Minibinder edits against a CdiI immunity protein

The target is a CdiI immunity protein domain-containing protein from Sphingomonadales.

Target sequence: MGMSRKLRKEAEDRWPNLKNFLECYLHQDWPVDDGTLENAVDRAVVETPLSALKSVASEWWQWNSSAGSAPDPRRQINDGLGVNVHFQTPFDARQFMNLVYDKLIVAIRKDEKGWKP

Starting binder: SSLEEVEKLLEEAIEELKKENVPNKPSEGSIKRLILRILYKIAPYLNPDDPGPLEAVKIIIEYLAERYNLDEETRYDLFYFAESTLKRILEQK

Backbone model:
Amino acid sequence: MGMSRKLRKEAEDRWPNLKNFLECYLHQDWPVDDGTLENAVDRAVVETPLSALKSVASEWWQWNSSAGSAPDPRRQINDGLGVNVHFQTPFDARQFMNLVYDKLIVAIRKDEKGWKP
Amino acid sequence: SSLEEVEKLLEEAIEELKKENVPNKPSEGSIKRLILRILYKIAPYLNPDDPGPLEAVKIIIEYLAERYNLDEETRYDLFYFAESTLKRILEQK
Repeated sequence: MGMSRKLRKEAEDRWPNLKNFLECYLHQDWPVDDGTLENAVDRAVVETPLSALKSVASEWWQWNSSAGSAPDPRRQINDGLGVNVHFQTPFDARQFMNLVYDKLIVAIRKDEKGWKP
Repeated sequence: SSLEEVEKLLEEAIEELKKENVPNKPSEGSIKRLILRILYKIAPYLNPDDPGPLEAVKIIIEYLAERYNLDEETRYDLFYFAESTLKRILEQK
């Protein structure tokens, strides 16, 4: 089994809501559809119901404390979570995932102040 | 739940999709986004214990396959995505 297929299977099993959230909006077409990475994530947040946003945020935390803690998480993000973004450095990939979390938390807390995953 | 309500919601969701700016040859991810949006709309009206969920997935995939002239491999992948995703959404209700 190739590494990419292994990473996709792991993400489907462990972080299915996070994977769906990211792959459906950070697909190959996002530059045409949304123009910027921030706009693509904003649209993902707007189009995802609150209960699903909570599941995504909880899985983000689980991911961050496991696969996301690797020195270079780029393959887990690109191949595992289906994110079609070129990350120049591991730090850029980490910053992208932090941007995702920040937007999730802001959106959830708009309706549920103080909510934590 | 009422299959008639599900069919009506599917018709409305499909009409909204026709207005979206989607490339003539969209990536699988772009199509998955459309599926996910439809699933979030119809899931509240579905009962996981009857054939409504499976029928909804069949209708969605048939529409998308015709609209984007999808090959069998892509149809299979999208069917799997839609079925597994809807099952998970319904389990979380």

However plausible, the structures and binding effects described here are computed predictions, not measurements.

Round 1. The edit is Lys32→Arg, in binder helix 2, where the lysine forms a salt bridge with target Glu23. The result is a large predicted loss against the starting design, which remains the reference. Arg32 only grazes target Cys24, and other binder residues lose contacts with target His27, Asp29 and Glu47. Charge is conserved, so the bulkier guanidinium group probably fits poorly.

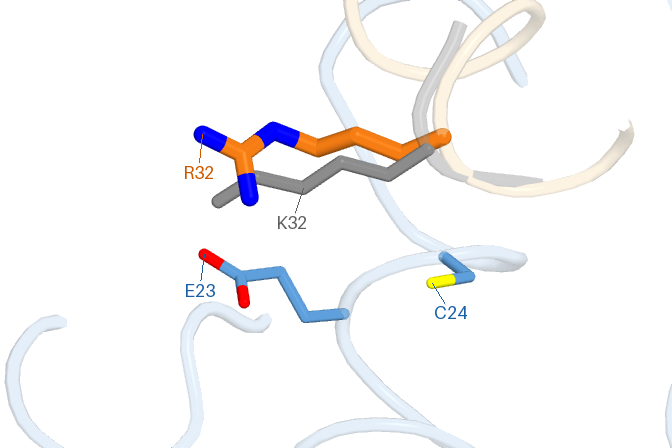
Lys32→Arg, with the old side chain in gray, the new one in orange, and target Glu23 and Cys24 in blue. In every panel, a dashed line is a polar contact in that particular model; only those that persist from model to model count as bonds in the text.

Round 2. Phe81→Trp changes a helix 4 residue resting against target Asn20 and Cys24. This is predicted to strengthen binding and becomes the reference. Trp81 keeps both packing contacts and adds a hydrogen bond to target Asn20. The indole likely suits this spot by combining a broad aromatic face with an NH donor.

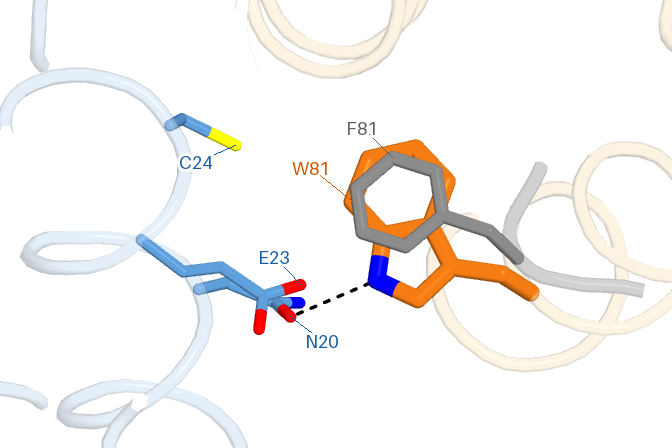
Phe81→Trp beside target Asn20, Glu23 and Cys24.

Round 3. Tyr40→His replaces a helix 2 ring lying across target Thr48, Pro49 and Ala52. The variant underperforms in silico and is dropped. His40 packs against only target Pro49, suggesting that the smaller ring covers too little of the patch in this setting.

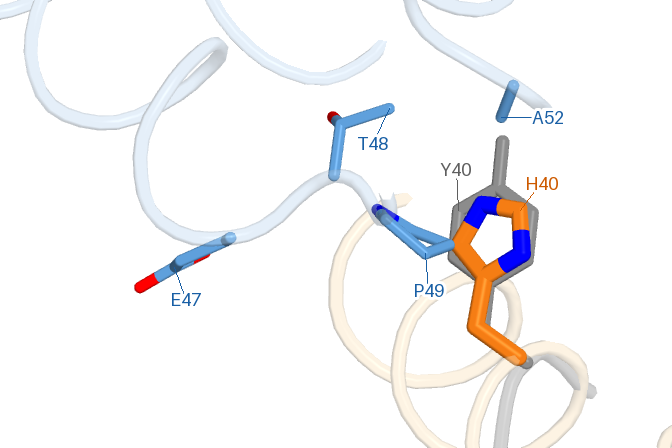
Tyr40→His beside target Glu47, Thr48, Pro49 and Ala52.

Round 4. The loop edit Pro26→Ser comes with Gly29→Gln, Lys32→Ile and Leu36→Gln in helix 2. Pro26 brushes target Asp29, Gly29 skims target Glu23, Cys24 and His27, Lys32 pairs with target Glu23, and Leu36 leans on target Cys24. The set is expected to hurt badly and is discarded. No reliable binding pose emerges, so contacts cannot explain the result, though removing the lysine's charge may contribute.

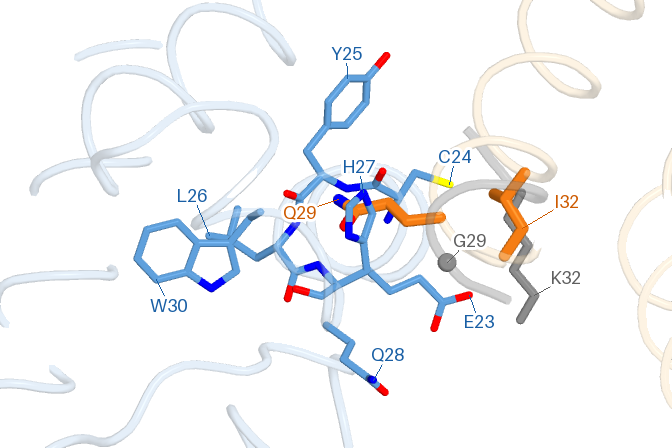
Gly29→Gln and Lys32→Ile, overlaid on the reference pose near target Glu23, Cys24 and His27.

Round 5. The edits are Gly29→Arg, Lys32→Glu, Tyr40→His and Gln92→Arg. Gly29 and Lys32 sit by target Glu23, Tyr40 covers the patch around target Pro49, and Gln92, in helix 4, lightly touches target Asn17 and Ser55. Binding is predicted to weaken sharply, and the reference stands. The variant cannot be placed with confidence. Repulsion between Glu32 and target Glu23 is one possible cause.

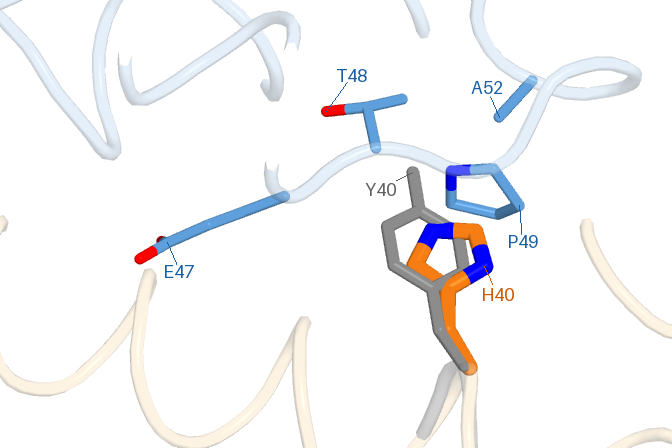
Tyr40→His, overlaid on the reference pose near target Thr48, Pro49 and Ala52.

Round 6. Ala65→Gly alters a helix 3 position with no persistent target contact. Predicted binding is essentially unchanged, and the edit is not kept. Gly65 also stays clear of the target, which probably explains the indifference.

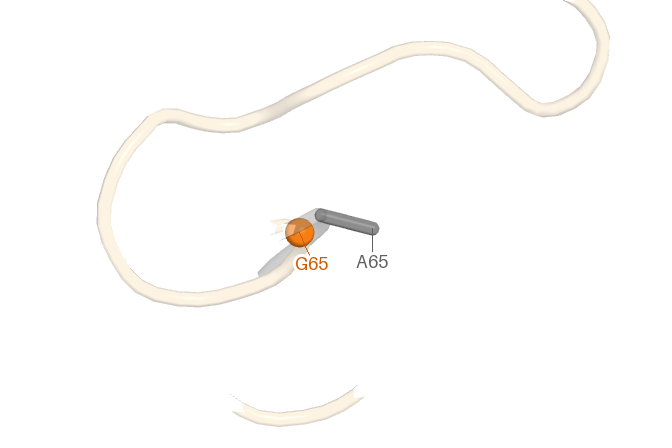
Ala65→Gly, with no target residue close enough to draw.

Round 7. Ser30→His, in helix 2, replaces a serine that hydrogen-bonds to target His27 and Asp29 and rests against the former. The variant ties with the reference in silico and is not adopted. His30 keeps the packing and bonds to target Asp29 and Asp33. Binder Arg33 switches its salt bridge from target Glu47 to Asp33, and binder Gln92 bonds to target Asn17. Gains and losses appear to cancel.

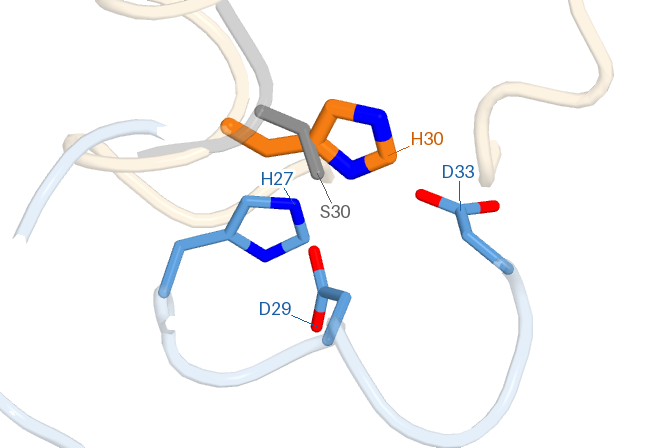
Ser30→His beside target His27, Asp29 and Asp33.

Round 8. This round combines Ser27→Arg, Gly29→Asn, Lys32→Arg and Arg33→Met. Loop residue Ser27 hydrogen-bonds to target Asp29 through backbone and side chain, while Gly29 and Lys32 adjoin target Glu23. Arg33, in helix 2, lies against target Cys24, Tyr25 and Arg43 and pairs with target Glu47. A large predicted loss rules the set out. Arg27 bonds to target Gln28 instead, Asn29 meets target Glu23 and His27, and Met33 packs against target Cys24, Tyr25 and His27. Arg32 holds its salt bridge this time, so the polar contacts lost at binder positions 27 and 33 may matter.

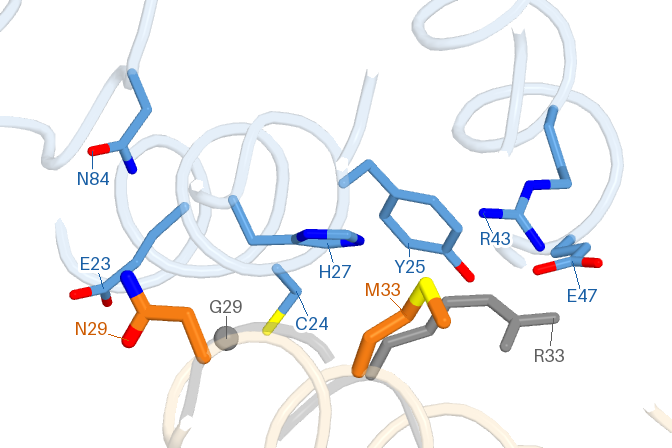
Arg33→Met and Gly29→Asn among target Glu23, Cys24, Tyr25, His27, Arg43 and Glu47.

Round 9. The edits are Leu10→Ile, Ser30→His, Arg37→Lys and Tyr40→Phe. Leu10, in helix 1, has no stable target contact, Ser30 bonds to target His27 and Asp29, Arg37 in helix 2 pairs with target Glu47, and Tyr40 covers the target's Pro49 patch. The predicted effect is neutral, so the reference stays. Lys37 and Phe40 reproduce their predecessors' contacts, and His30 and binder Arg33 again reach target Asp33. Positive charge at 37 and a six-membered aromatic ring at 40 may therefore suffice.

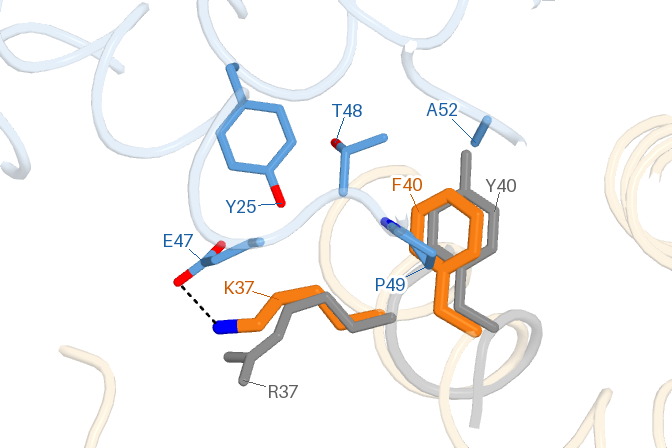
Tyr40→Phe and Arg37→Lys beside target Glu47, Thr48, Pro49 and Ala52.

Round 10. Trp81→Asn exchanges the indole that sits on target Asn20 and Cys24 for a small amide. The variant underperforms severely in silico and is rejected. Asn81 makes no lasting contact, while binder Ser30 loses target His27 and binder Arg33 trades target Glu47 for Asp33. A large ring here seems to help seat helix 2 as well.

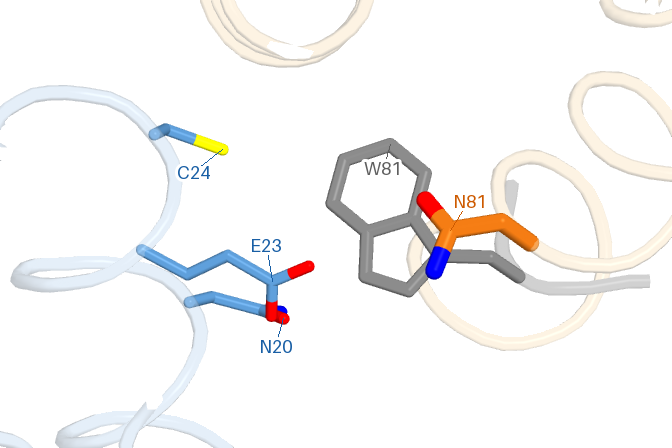
Trp81→Asn beside target Asn20, Glu23 and Cys24.

Round 11. Arg88→Tyr changes a helix 4 residue touching target Pro16. It is expected to hurt and is left behind. Tyr88 still touches that proline, and binder Gln92 gains a hydrogen bond to target Asn17, so the contacts do not explain the loss.

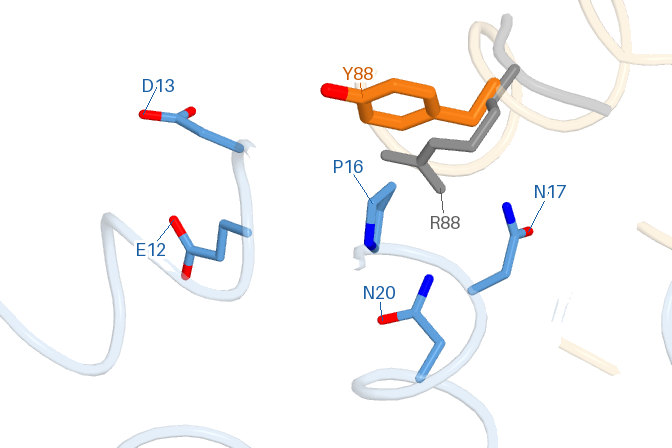
Arg88→Tyr near target Glu12, Asp13, Pro16 and Asn17.

Round 12. Lys32→Phe puts an aromatic ring in place of the amine paired with target Glu23. The predicted loss is large, and the lysine stays. No trustworthy pose is found. Together with round 1, this suggests that the site needs both a positive charge and a slender side chain.

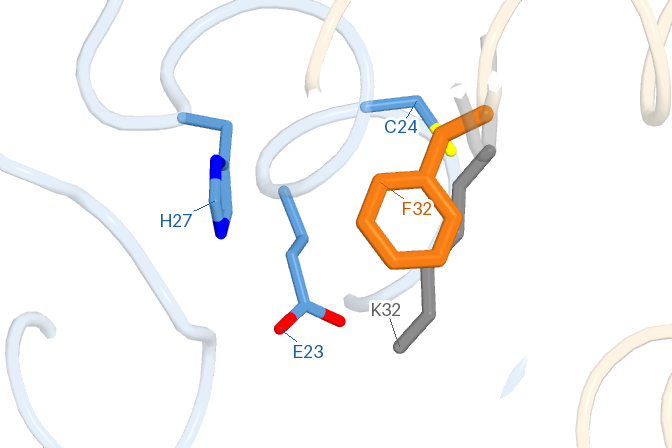
Lys32→Phe near target Glu23, Cys24 and His27.

Round 13. Tyr76→Glu affects a helix 4 position that does not steadily engage the target. It makes no appreciable difference in silico and is not carried forward. Glu76 finds no partner either, so its charge probably lies outside the interface.

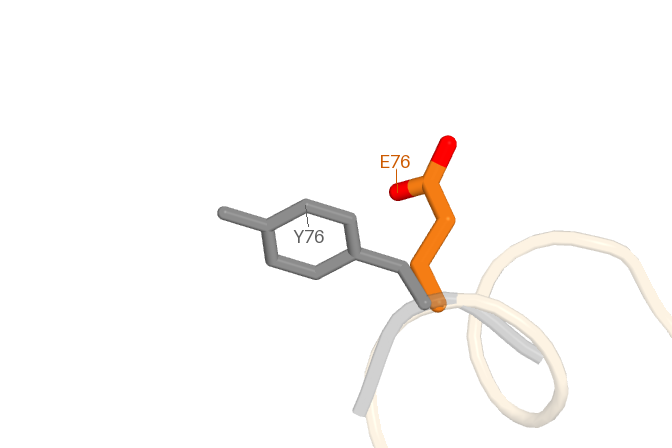
Tyr76→Glu, with no target residue near enough to show.

Round 14. Tyr40→Gln swaps the ring on target Thr48, Pro49 and Ala52 for a flexible amide. This is predicted to weaken binding and is set aside. Gln40 retains only target Pro49, and binder Trp81 and Thr85 lose their hold on target Asn20. Reduced coverage of the patch is again the likely cause, perhaps with a shift of helix 4.

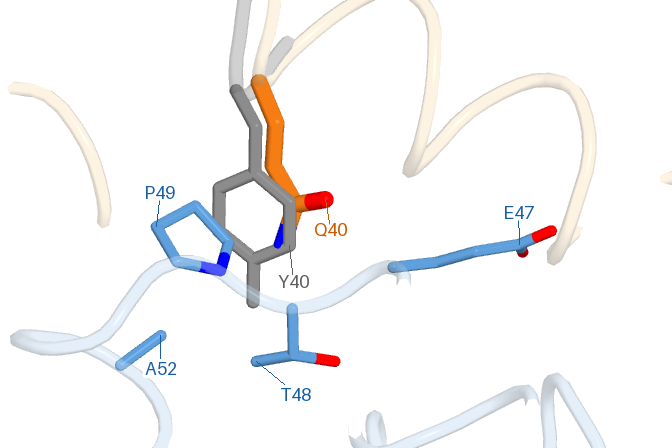
Tyr40→Gln beside target Glu47, Thr48, Pro49 and Ala52.

Round 15. The edits are Ser30→His, Arg33→Lys, Tyr40→His and Tyr68→Phe. Ser30 bonds to target His27 and Asp29, Arg33 lies on target Cys24, Tyr25 and Arg43 while pairing with target Glu47, and Tyr40 covers the target's Pro49 patch. Tyr68, in helix 3, has no stable target contact. The combination outperforms the reference in silico and replaces it. His30 bonds to target Asp29 and Asp33. Lys33 packs against target Cys24, Tyr25 and His27 and forms salt bridges with target Asp33 and Asp34, though it remains near the like-charged target Arg43. His40 touches target Thr48 and Pro49 and bonds to the backbone of target Glu47, while binder Gln92 engages target Asn17, Ala52 and Ser55. Fuller pairing with the target's aspartates is a plausible reason, but no single edit can take the credit: alone, His30 is neutral and His40 is a predicted loss.

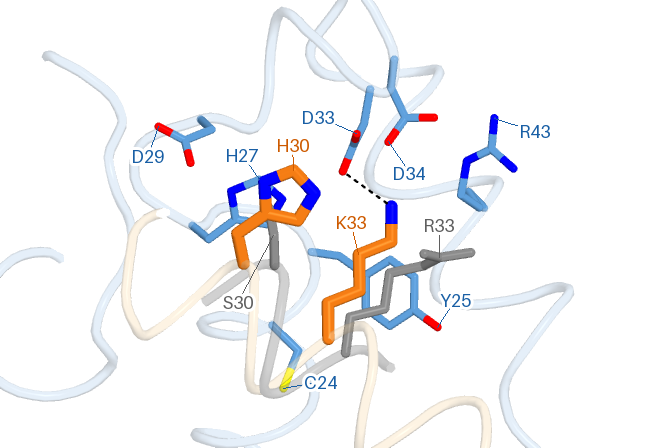
Arg33→Lys and Ser30→His among target Cys24, Tyr25, His27, Asp29, Asp33 and Asp34.

Round 16. This round combines Pro23→Met, Lys33→Pro, Leu36→Ala and Gln92→Glu. Loop residue Pro23 grazes target Asp29, Lys33 pairs with target Asp33 and Asp34, Leu36 rests on target Cys24, and Gln92 bonds to target Asn17 and Ser55. The edits are expected to hurt greatly, and none is kept. The pose is too uncertain to interpret. Proline removes a charge and may distort helix 2, but its effect is not isolated.

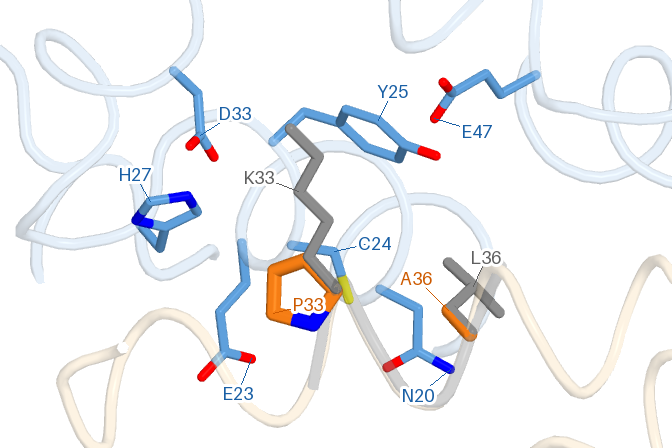
Lys33→Pro and Leu36→Ala, overlaid on the reference pose near target Cys24, Tyr25, His27 and Asp33.

Round 17. Arg37→Glu reverses the charge of a residue that packs and pairs with target Glu47. Binding is predicted to weaken drastically, so the arginine is retained. Glu37 sits close to that same target glutamate, most likely turning attraction into repulsion.

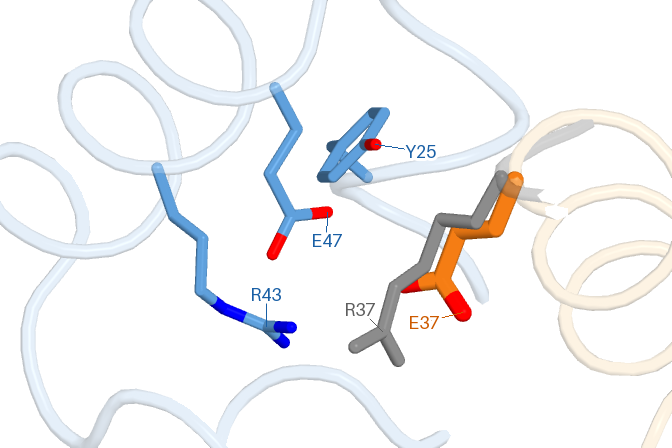
Arg37→Glu beside target Tyr25, Arg43 and Glu47.

Round 18. The edits are Pro23→Arg, Pro26→Tyr, Gly29→Arg and Lys33→Phe. Both prolines brush target Asp29, Gly29 skims target Glu23, Cys24 and His27, and Lys33 pairs with target Asp33 and Asp34. The variant underperforms by a wide margin in silico and is dropped. Arg23 pairs with target Asp29 and Asp33, Tyr26 finds no steady partner, and Arg29 reaches target Glu23, His27 and Gly82. Phe33 keeps the packing without the salt bridges, and binder Ser27 loses its bonds to target Asp29. The new contacts apparently cannot replace the lost polar ones.

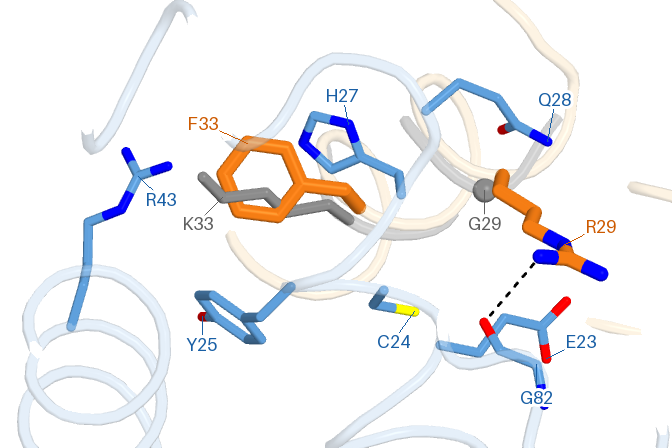
Lys33→Phe and Gly29→Arg among target Glu23, Cys24, Tyr25, His27, Arg43 and Gly82.

The best design overall comes from round 15. It carries Ser30→His, Arg33→Lys, Tyr40→His, Tyr68→Phe and Phe81→Trp, has a confidently modelled interface, and outperforms the starting design in silico.

Final binder: SSLEEVEKLLEEAIEELKKENVPNKPSEGHIKKLILRILHKIAPYLNPDDPGPLEAVKIIIEYLAERFNLDEETRYDLFYWAESTLKRILEQK

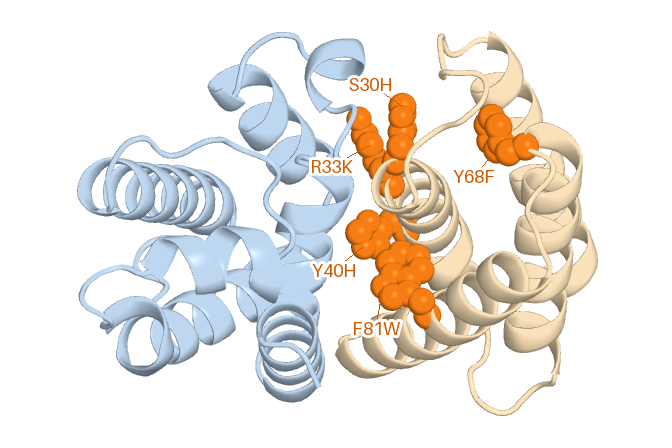
The final complex, with the target in pale blue, the binder in pale orange, and side chains that differ from the start as orange spheres.

The predictions favor a binder whose helix 2 meets the target's acidic residues with well-placed positive charges. Position 32 prefers lysine opposite target Glu23, and even arginine substitutes poorly. Position 37 wants arginine, or apparently lysine, against target Glu47. In the best combination, binder Lys33 pairs with target Asp33 and Asp34, while binder Ser27 and His30 hydrogen-bond to target Asp29.

For packing, the predictions favor a large aromatic at binder position 81, with tryptophan the best tried, against target Asn20 and Cys24. Binder Leu36 and Thr85 share that surface, though neither is tested alone. Position 40 favors a ring over target Thr48 and Pro49: tyrosine, probably phenylalanine, or histidine when accompanied by the other edits of round 15. Arginine is preferred to tyrosine at 88, and binder Gln92 supplies hydrogen bonds to target Asn17 and Ser55.

The predictions argue against acids facing target Glu23 or Glu47 and against amide side chains at binder positions 40 and 81. Every variant that enlarges binder Gly29 or removes the charge at 33 is a large predicted loss, although always alongside other edits. Single edits away from the interface, at binder positions 65 and 76, make little predicted difference.